An exposed tryptophan near the end of a helix is the landmark of this site on a GyrI-like small molecule binding domain-containing protein from Spirochaetales. The binder is a helical, 90-residue minibinder. All structures and effects of sequence changes described here are computed, with nothing measured.

Target: MAFSIKILTLYKDLNFSTDSNIETDKNERLEIYKNGVSKHNMSPALDEYLKDGIQCGFALPKDSTAKADYAIKAGKYFFVQGDLKKDNINEAAEALWLESIWQEQTLDMDTVYVRYINEDNHEAFQIFRKVAAN

Starting binder: MTEEEIRRLKMVELAVLNSDKFFSEYQELAKEYGVKSNVTKDLFLALVISIIEGDVSSIMEIYDKMSNDEIIVAEEAIKKILSELRKEVN

Folding the sequences together gives this model.
């Protein structure tokens, strides 16, 4: 396993906007994947529902007063990052899911957040899956 | 071998030794969830071992032979099994 899985806590929402008239960070983009529970809840075949991602636009600055269209909500997450050009995003998602089984945690079955970061010609993907409330 | 690798090897050995017990636990859980399972003991044991070893390719192959309902029940059962195995090896 080549991926480093982390458990992290977001203390504030990470906010995004699709509005082209609002100031956003074009280096930070979000996609949201739904319907994982019914078809891909624990399955390594994440590839199917990653095709139907909701395009959630670009990150709002931390001090922005603009309305967010989408957010990665505050909460506890399993997290993995990979290199968009060198790593397979589906393998990263599988590793994240397997780590949740190994850690005896239940992940949210509905939503997968994928954030893309572009920093100085290095493109990264980040997968967030929320620890389910029990 | 690292201590973690030794622990995982011991967990595999215990999973094999207790395979009848663990499979019965899966079957009881499947019954509780109303899931008609066609998972065999050998397939379930292979899944437990593959998860302990972190062998994603083997897990994917096994899941292709299981329904979504069977997978949900199996993962819940395996989380309990992992907890039990960790107690036995520590």

That tryptophan, Trp102, forms a hydrophobic strip with the target's Trp97, Leu98 and Ile101. Initially, binder Arg8, Met11, Leu82 and Arg86 surround it, while binder Ile51, Ile59, Tyr63 and Glu75 cover the rest. At one end, binder Val56 and Met60 meet target Glu94. At the other, binder Lys79, Ser83 and Arg86 make polar contacts with the target's Glu104–Thr106 loop.

## Design 1: R8F/I72P/E75I

Compared with the starting binder, our first incumbent, R8F/I72P/E75I is predicted to bind worse. Binder Arg8 originally rests on target Trp102, and binder Glu75 on target Trp97 and Ile101. The variant cannot be placed reliably, so its contacts are unknown. Proline may disrupt helix 4, though the swaps cannot be separated.

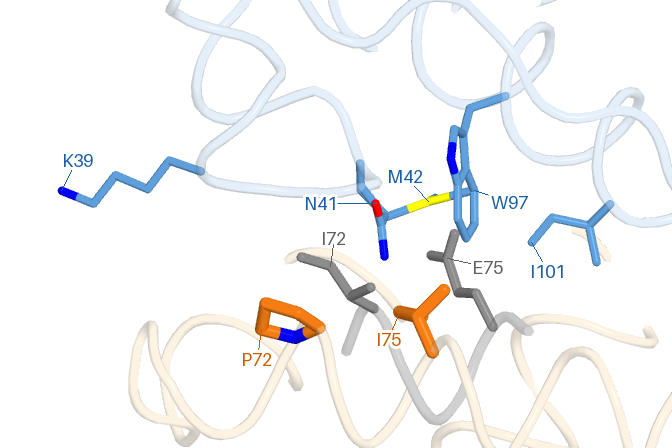
E75I and I72P near target Asn41, Trp97 and Ile101, with old side chains gray, new ones orange and target residues blue. Each close-up shows one of several predicted models, with close polar atoms joined by dashes; only those that persist from model to model count as bonds in the text.

## Design 2: R8F/N68D/R86V

Predicted binding with R8F/N68D/R86V worsens, and no dependable pose emerges. Binder Arg86 starts out lying against target Trp102, hydrogen bonding to its backbone and forming a salt bridge with target Glu104. Valine's side chain can make neither polar contact, which is one plausible cost.

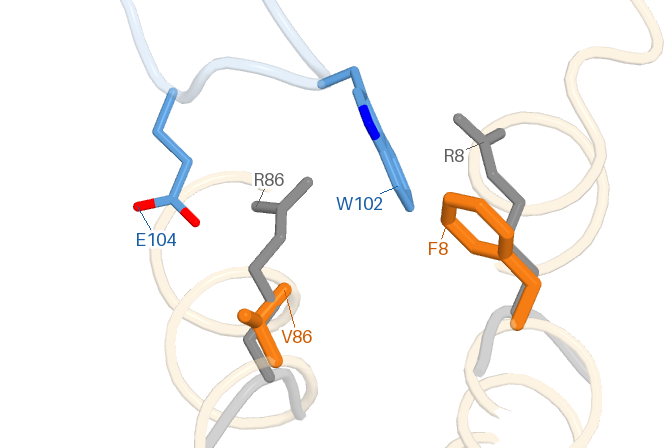
R86V and R8F beside target Trp102 and Glu104, overlaid on the incumbent's pose.

## Design 3: N68E/E75D/K79E

If N68E/E75D/K79E is tested, it is expected to trail the incumbent. Binder Lys79 runs along target Ile101 and Glu104 and hydrogen bonds to target Gln105 and Thr106. The new arrangement is uncertain, but a carboxylate there could repel target Glu104 and cannot replace lysine as a donor.

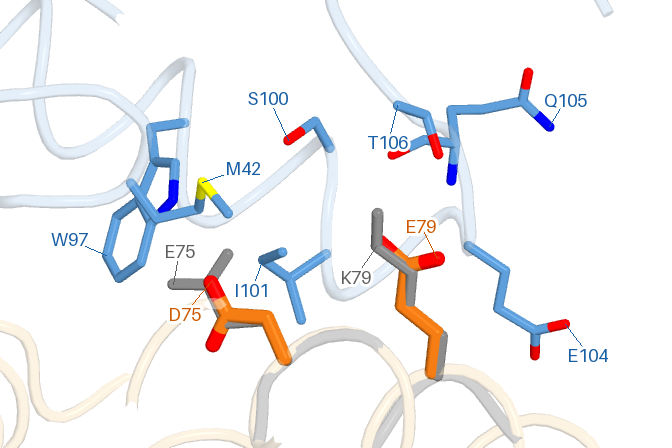
E75D and K79E on the incumbent's pose, with target Trp97, Ile101, Glu104 and Thr106.

## Design 4: S50A/I51F/E84K

The S50A/I51F/E84K variant is modelled as a far better binder and becomes the incumbent. Binder Ile51 touches target Leu98 and Ile101; Phe51 keeps both and also reaches target Trp97. The larger ring probably fills out the hydrophobic interface. Binder positions 50 and 84 make no lasting target contact, but could contribute through the fold.

The neighbours adjust too: binder Val56 gains target Leu98, binder Tyr63 and Glu75 leave target Trp97, and binder Arg8 leaves target Trp102.

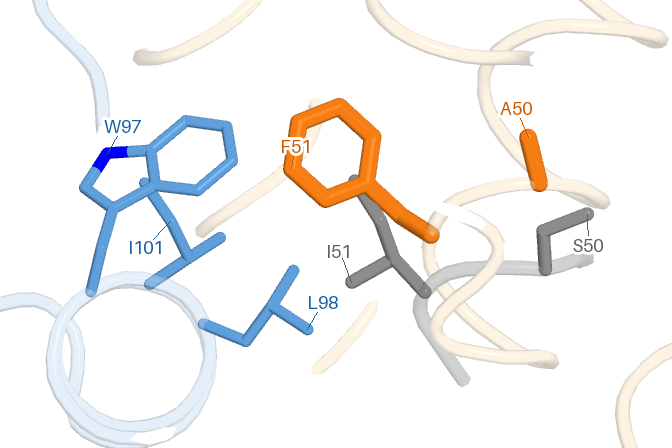
I51F and S50A with target Trp97, Leu98 and Ile101.

## Design 5: I59W/M60W

Set against the incumbent, I59W/M60W has far worse computed binding. Binder Ile59 and Met60 both sit against target Trp97, with the methionine also reaching target His40 and Met42. No clear pose results, and I suspect two indoles are too bulky for this space.

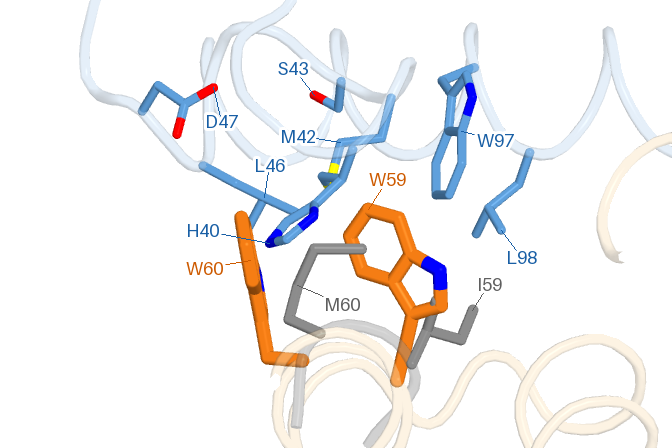
M60W and I59W superposed on the incumbent's pose, near target His40, Met42 and Trp97.

## Design 6: E25D/E61K/R86K

Modelled binding with E25D/E61K/R86K declines. Only binder position 86 touches the target, its arginine now simply leaning on target Trp102. Lysine keeps that contact and adds a hydrogen bond to the tryptophan's backbone and a salt bridge to target Glu104. However, packing is lost between binder Val56 and target Leu98, and between binder Ser83 and target Glu104, which may outweigh the gains.

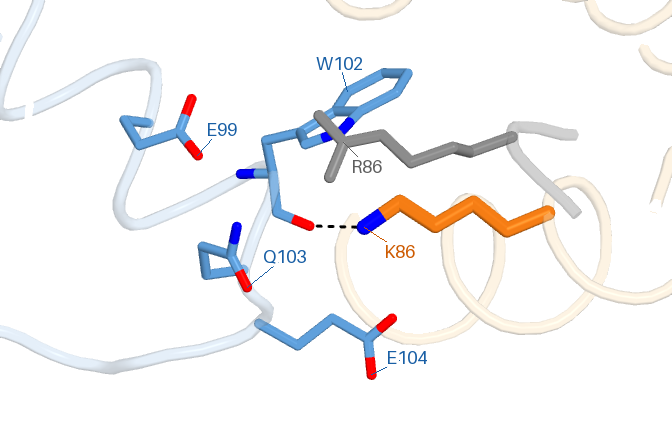
R86K with target Trp102 and Glu104.

## Design 7: R8Q/Q27E/G54S

In a test, R8Q/Q27E/G54S is expected to finish about level with the incumbent, which stays. Binder positions 8 and 27 hold no persistent target contact, and loop position 54 only grazes target Leu98 as either glycine or serine. Binder Arg8 appears dispensable in this background.

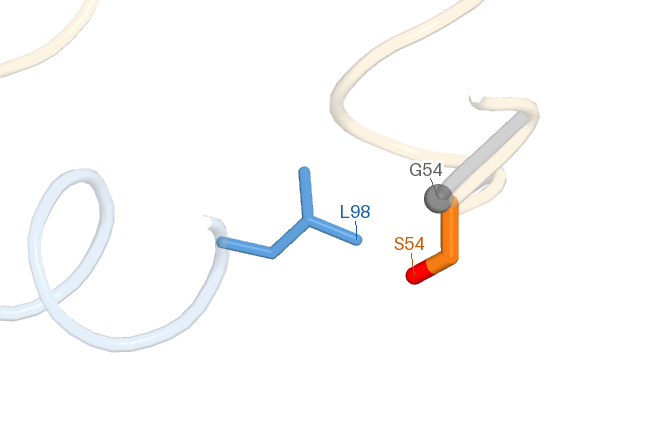
G54S next to target Leu98.

## Design 8: F44L/R86K

The F44L/R86K variant is predicted to be a weaker binder than the incumbent. Binder position 44 stays off the interface, while Lys86 again bonds to the target's Trp102 backbone and Glu104. Binder Val56 again loses target Leu98, and binder Met60 and Tyr63 lose target His40. Exposed polar bonds often buy little, because water competes for both partners.

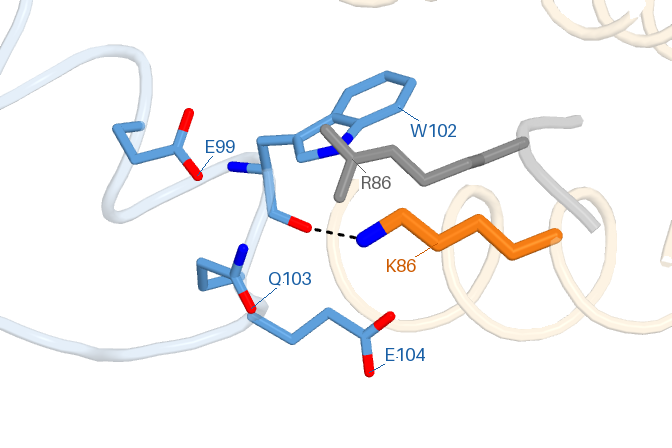
R86K among target Glu99, Trp102, Gln103 and Glu104.

## Design 9: F44L/G54S

Weighed against the incumbent, F44L/G54S has roughly equivalent predicted binding and is not kept. Binder Leu44 makes no regular target contact, and Ser54 just brushes target Leu98. The contacts with target His40 disappear here too, without evident cost. This points to R86K as the liability in design 8.

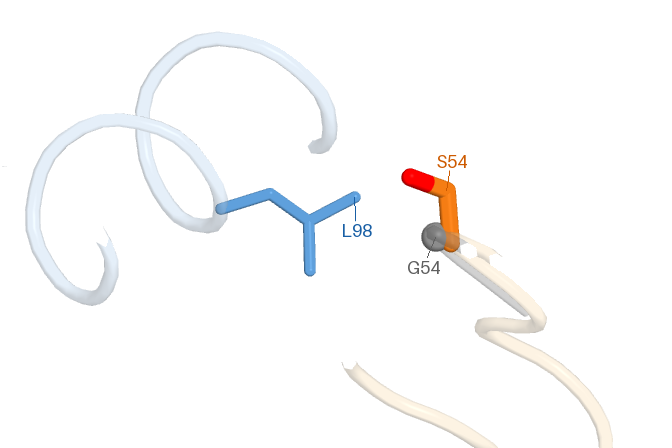
G54S alongside target Leu98.

## Design 10: I59L/M60I/R86Y

Computed binding with I59L/M60I/R86Y falls sharply, leaving no trustworthy pose. The swaps reshape binder Ile59 and Met60 over target Trp97 and replace the arginine on target Trp102. Even conservative changes in branching can spoil a close fit, although the tyrosine could equally be responsible.

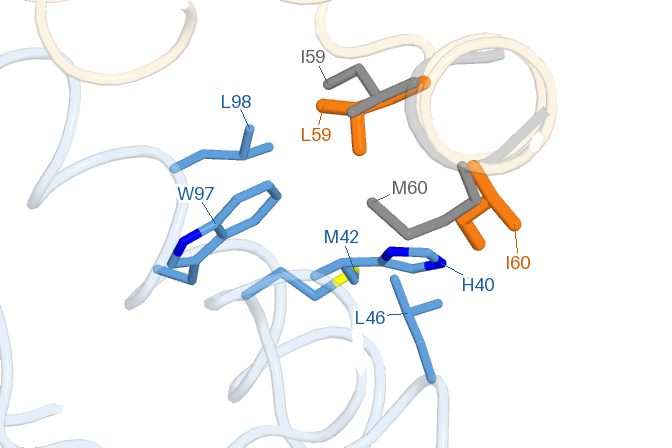
M60I and I59L placed on the incumbent's pose, by target His40, Met42 and Trp97.

## Design 11: F51Y/I52V/K79A

If tested, F51Y/I52V/K79A is predicted to land far behind the incumbent. With no reliable pose, I can only infer why. Tyrosine adds a hydroxyl where binder Phe51 meets the hydrophobic strip, and alanine removes binder Lys79's long chain and its hydrogen bond to target Thr106. Binder Ile52 only skims target Trp102, making it a weaker suspect.

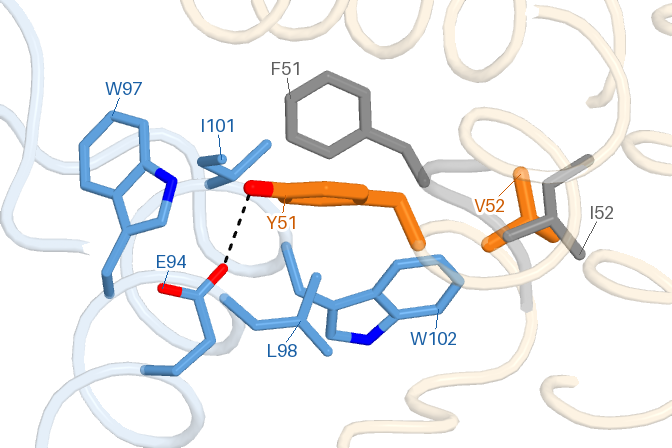
F51Y and I52V with target Trp97, Leu98, Ile101 and Trp102.

## Design 12: V56L/D64Q

The V56L/D64Q variant is modelled as a far poorer binder, with no settled placement. Binder Val56 nestles against target Glu94 and Leu98, where leucine may be too long. Binder Asp64 lightly contacts target Lys39 and His40, so removing its charge could also cost some attraction.

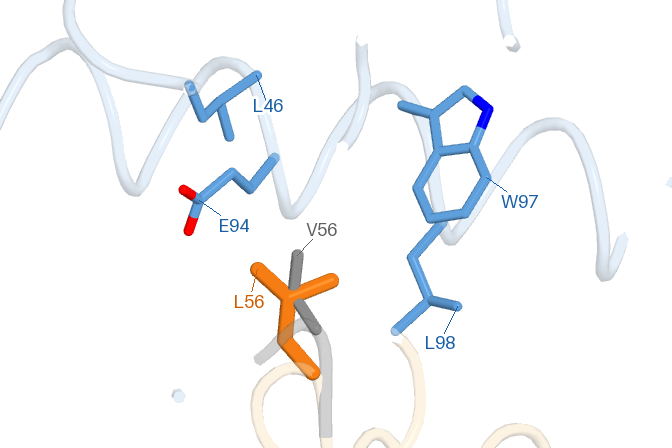
V56L near target Glu94, Trp97 and Leu98.

## Design 13: E13K/R86K

Next to the incumbent, E13K/R86K is computed to bind far worse. Binder Lys86 makes its familiar polar bonds, and binder Val56 again lets go of target Leu98. Binder position 13 has no stable target contact before or after, so the contacts do not explain why this drop is larger.

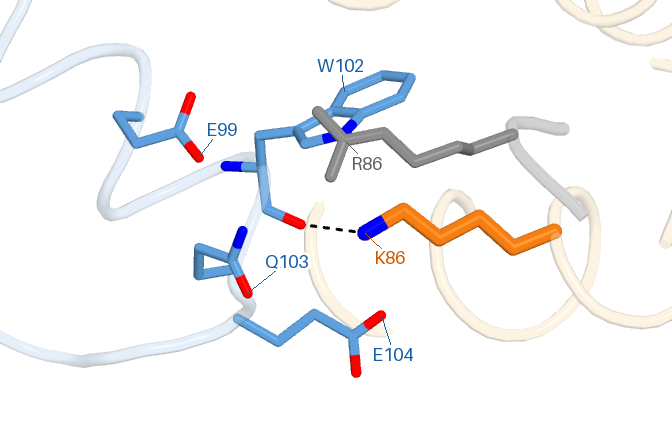
R86K beside target Trp102, Gln103 and Glu104.

## Design 14: F23H/Y33L

Predicted binding with F23H/Y33L improves, making this the incumbent. Both positions lie in binder helix 1, and neither engages the target before or after. The only contact change is that binder Met60 leaves target His40, which does not explain the gain. An indirect effect on the helical bundle is possible.

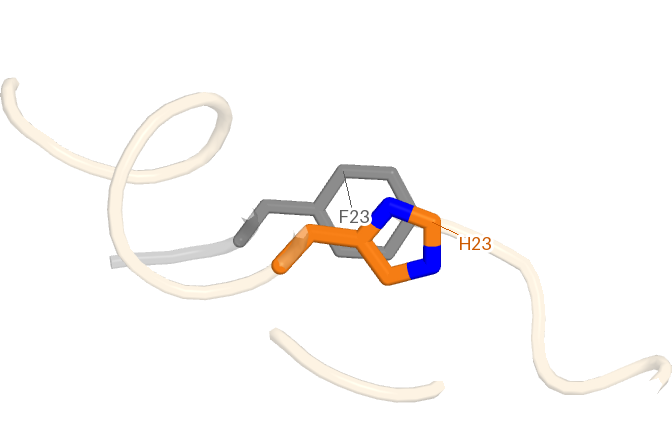
F23H, with no target residue near enough to draw.

## Design 15: M60V/I71L/E75L

Put to a test, M60V/I71L/E75L is expected to fall far short of the new incumbent. Binder position 60 loses target Trp97, and position 71 loses target Lys39. Binder Leu75 reaches target Trp97 but gives up glutamate's hydrogen bond to target Asn41, while binder Ile59 also comes off that tryptophan. The new hydrophobic contact apparently cannot cover these losses.

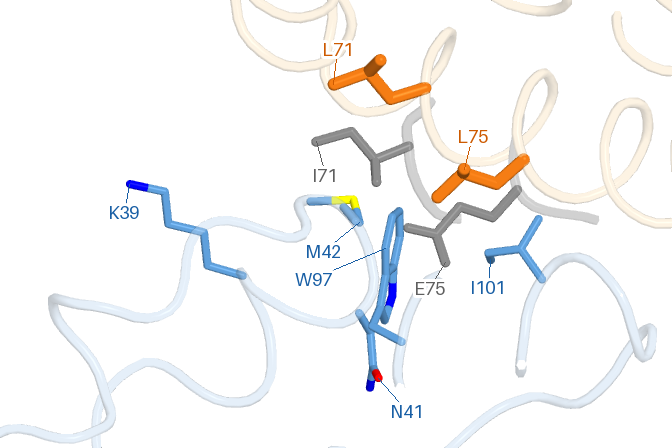
E75L and I71L with target Lys39, Asn41 and Trp97.

## Design 16: E3K/I72K/R86K

The E3K/I72K/R86K variant is a worse binder than the incumbent by prediction. Binder positions 3 and 72 have no sustained target contact. Lysine at 86 again adds bonds to target Trp102 and Glu104. As in every R86K design, binder Arg8 returns to target Trp102 while binder Val56 leaves target Leu98, suggesting an unhelpful shift toward one end of the strip.

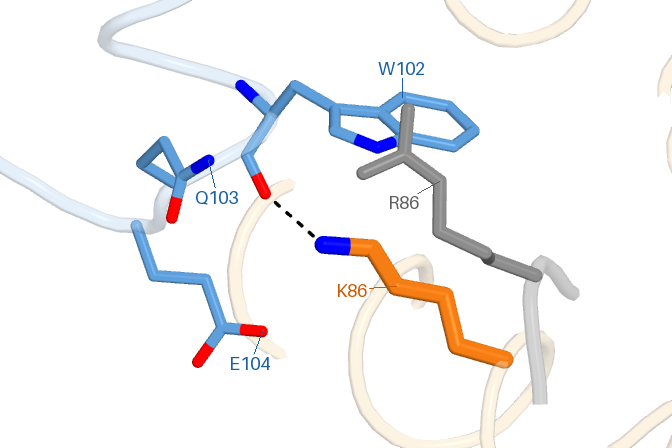
R86K near target Trp102 and Glu104.

## Design 17: G54V/Y63I/N68W

Judged against the incumbent, G54V/Y63I/N68W has far worse modelled binding and no convincing pose. Binder Tyr63 lies against target Trp97 and makes a backbone hydrogen bond with target Lys39. Isoleucine may lack the ring's reach, though added bulk at binder positions 54 and 68, both on the rim, could also interfere.

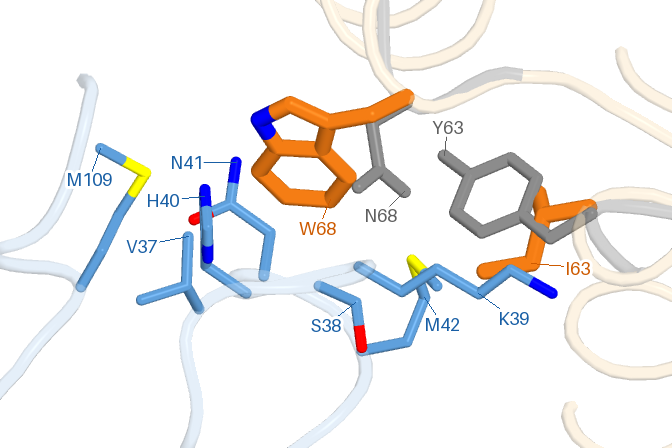
N68W and Y63I overlaid on the incumbent's pose, near target Ser38, Lys39 and His40.

## Design 18: K79L/L82F

Expected binding with K79L/L82F drops steeply, and the new contacts cannot be assigned. Leucine cannot reproduce binder Lys79's hydrogen bond to target Thr106 or its charge beside target Glu104. Phenylalanine may also crowd target Trp102, where binder Leu82 normally rests.

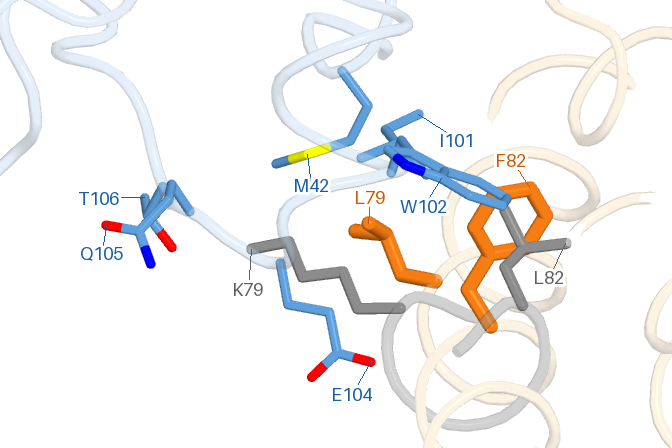
K79L and L82F with target Ile101, Trp102, Glu104 and Thr106.

## What the target wants

The best overall is design 14, which carries F23H/Y33L/S50A/I51F/E84K. It is predicted to bind far better than the start, with moderate confidence in the modelled interface.

Final binder: MTEEEIRRLKMVELAVLNSDKFHSEYQELAKELGVKSNVTKDLFLALVIAFIEGDVSSIMEIYDKMSNDEIIVAEEAIKKILSKLRKEVN

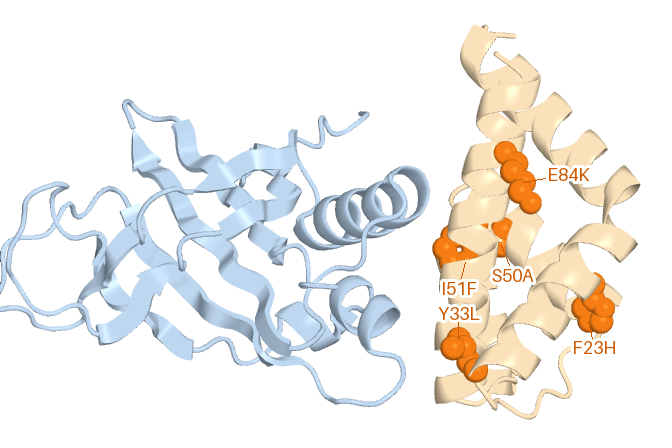
The final complex, with the target pale blue, the binder pale orange and side chains that differ from the start as orange spheres.

The predictions favor a closely fitted hydrophobic centre. That means phenylalanine at binder position 51 spanning target Trp97, Leu98 and Ile101, with the binder's compact Val56 against target Glu94 and Leu98. Binder Ile59, Met60 and Tyr63 cover target Trp97, while binder Met11, Leu82 and Arg86 enclose target Trp102.

At the edges, they favor polar partners. Binder Lys79 and Ser83 hydrogen bond to target Thr106 and Glu104 respectively, and binder Glu75 to target Asn41. Binder Asp64 forms a salt bridge with target Lys39, which also rests against binder Ile71.

The predictions disfavor lysine at binder position 86 despite its extra polar bonds. They also disfavor designs that replace binder Lys79 or Glu75, or reshape positions 56, 59, 60 and 63. Those swaps all come in combinations, so individual blame is tentative, but the safer predicted course is to keep the lysine at 79 and avoid changing bulk or branching around target Trp97 and Leu98.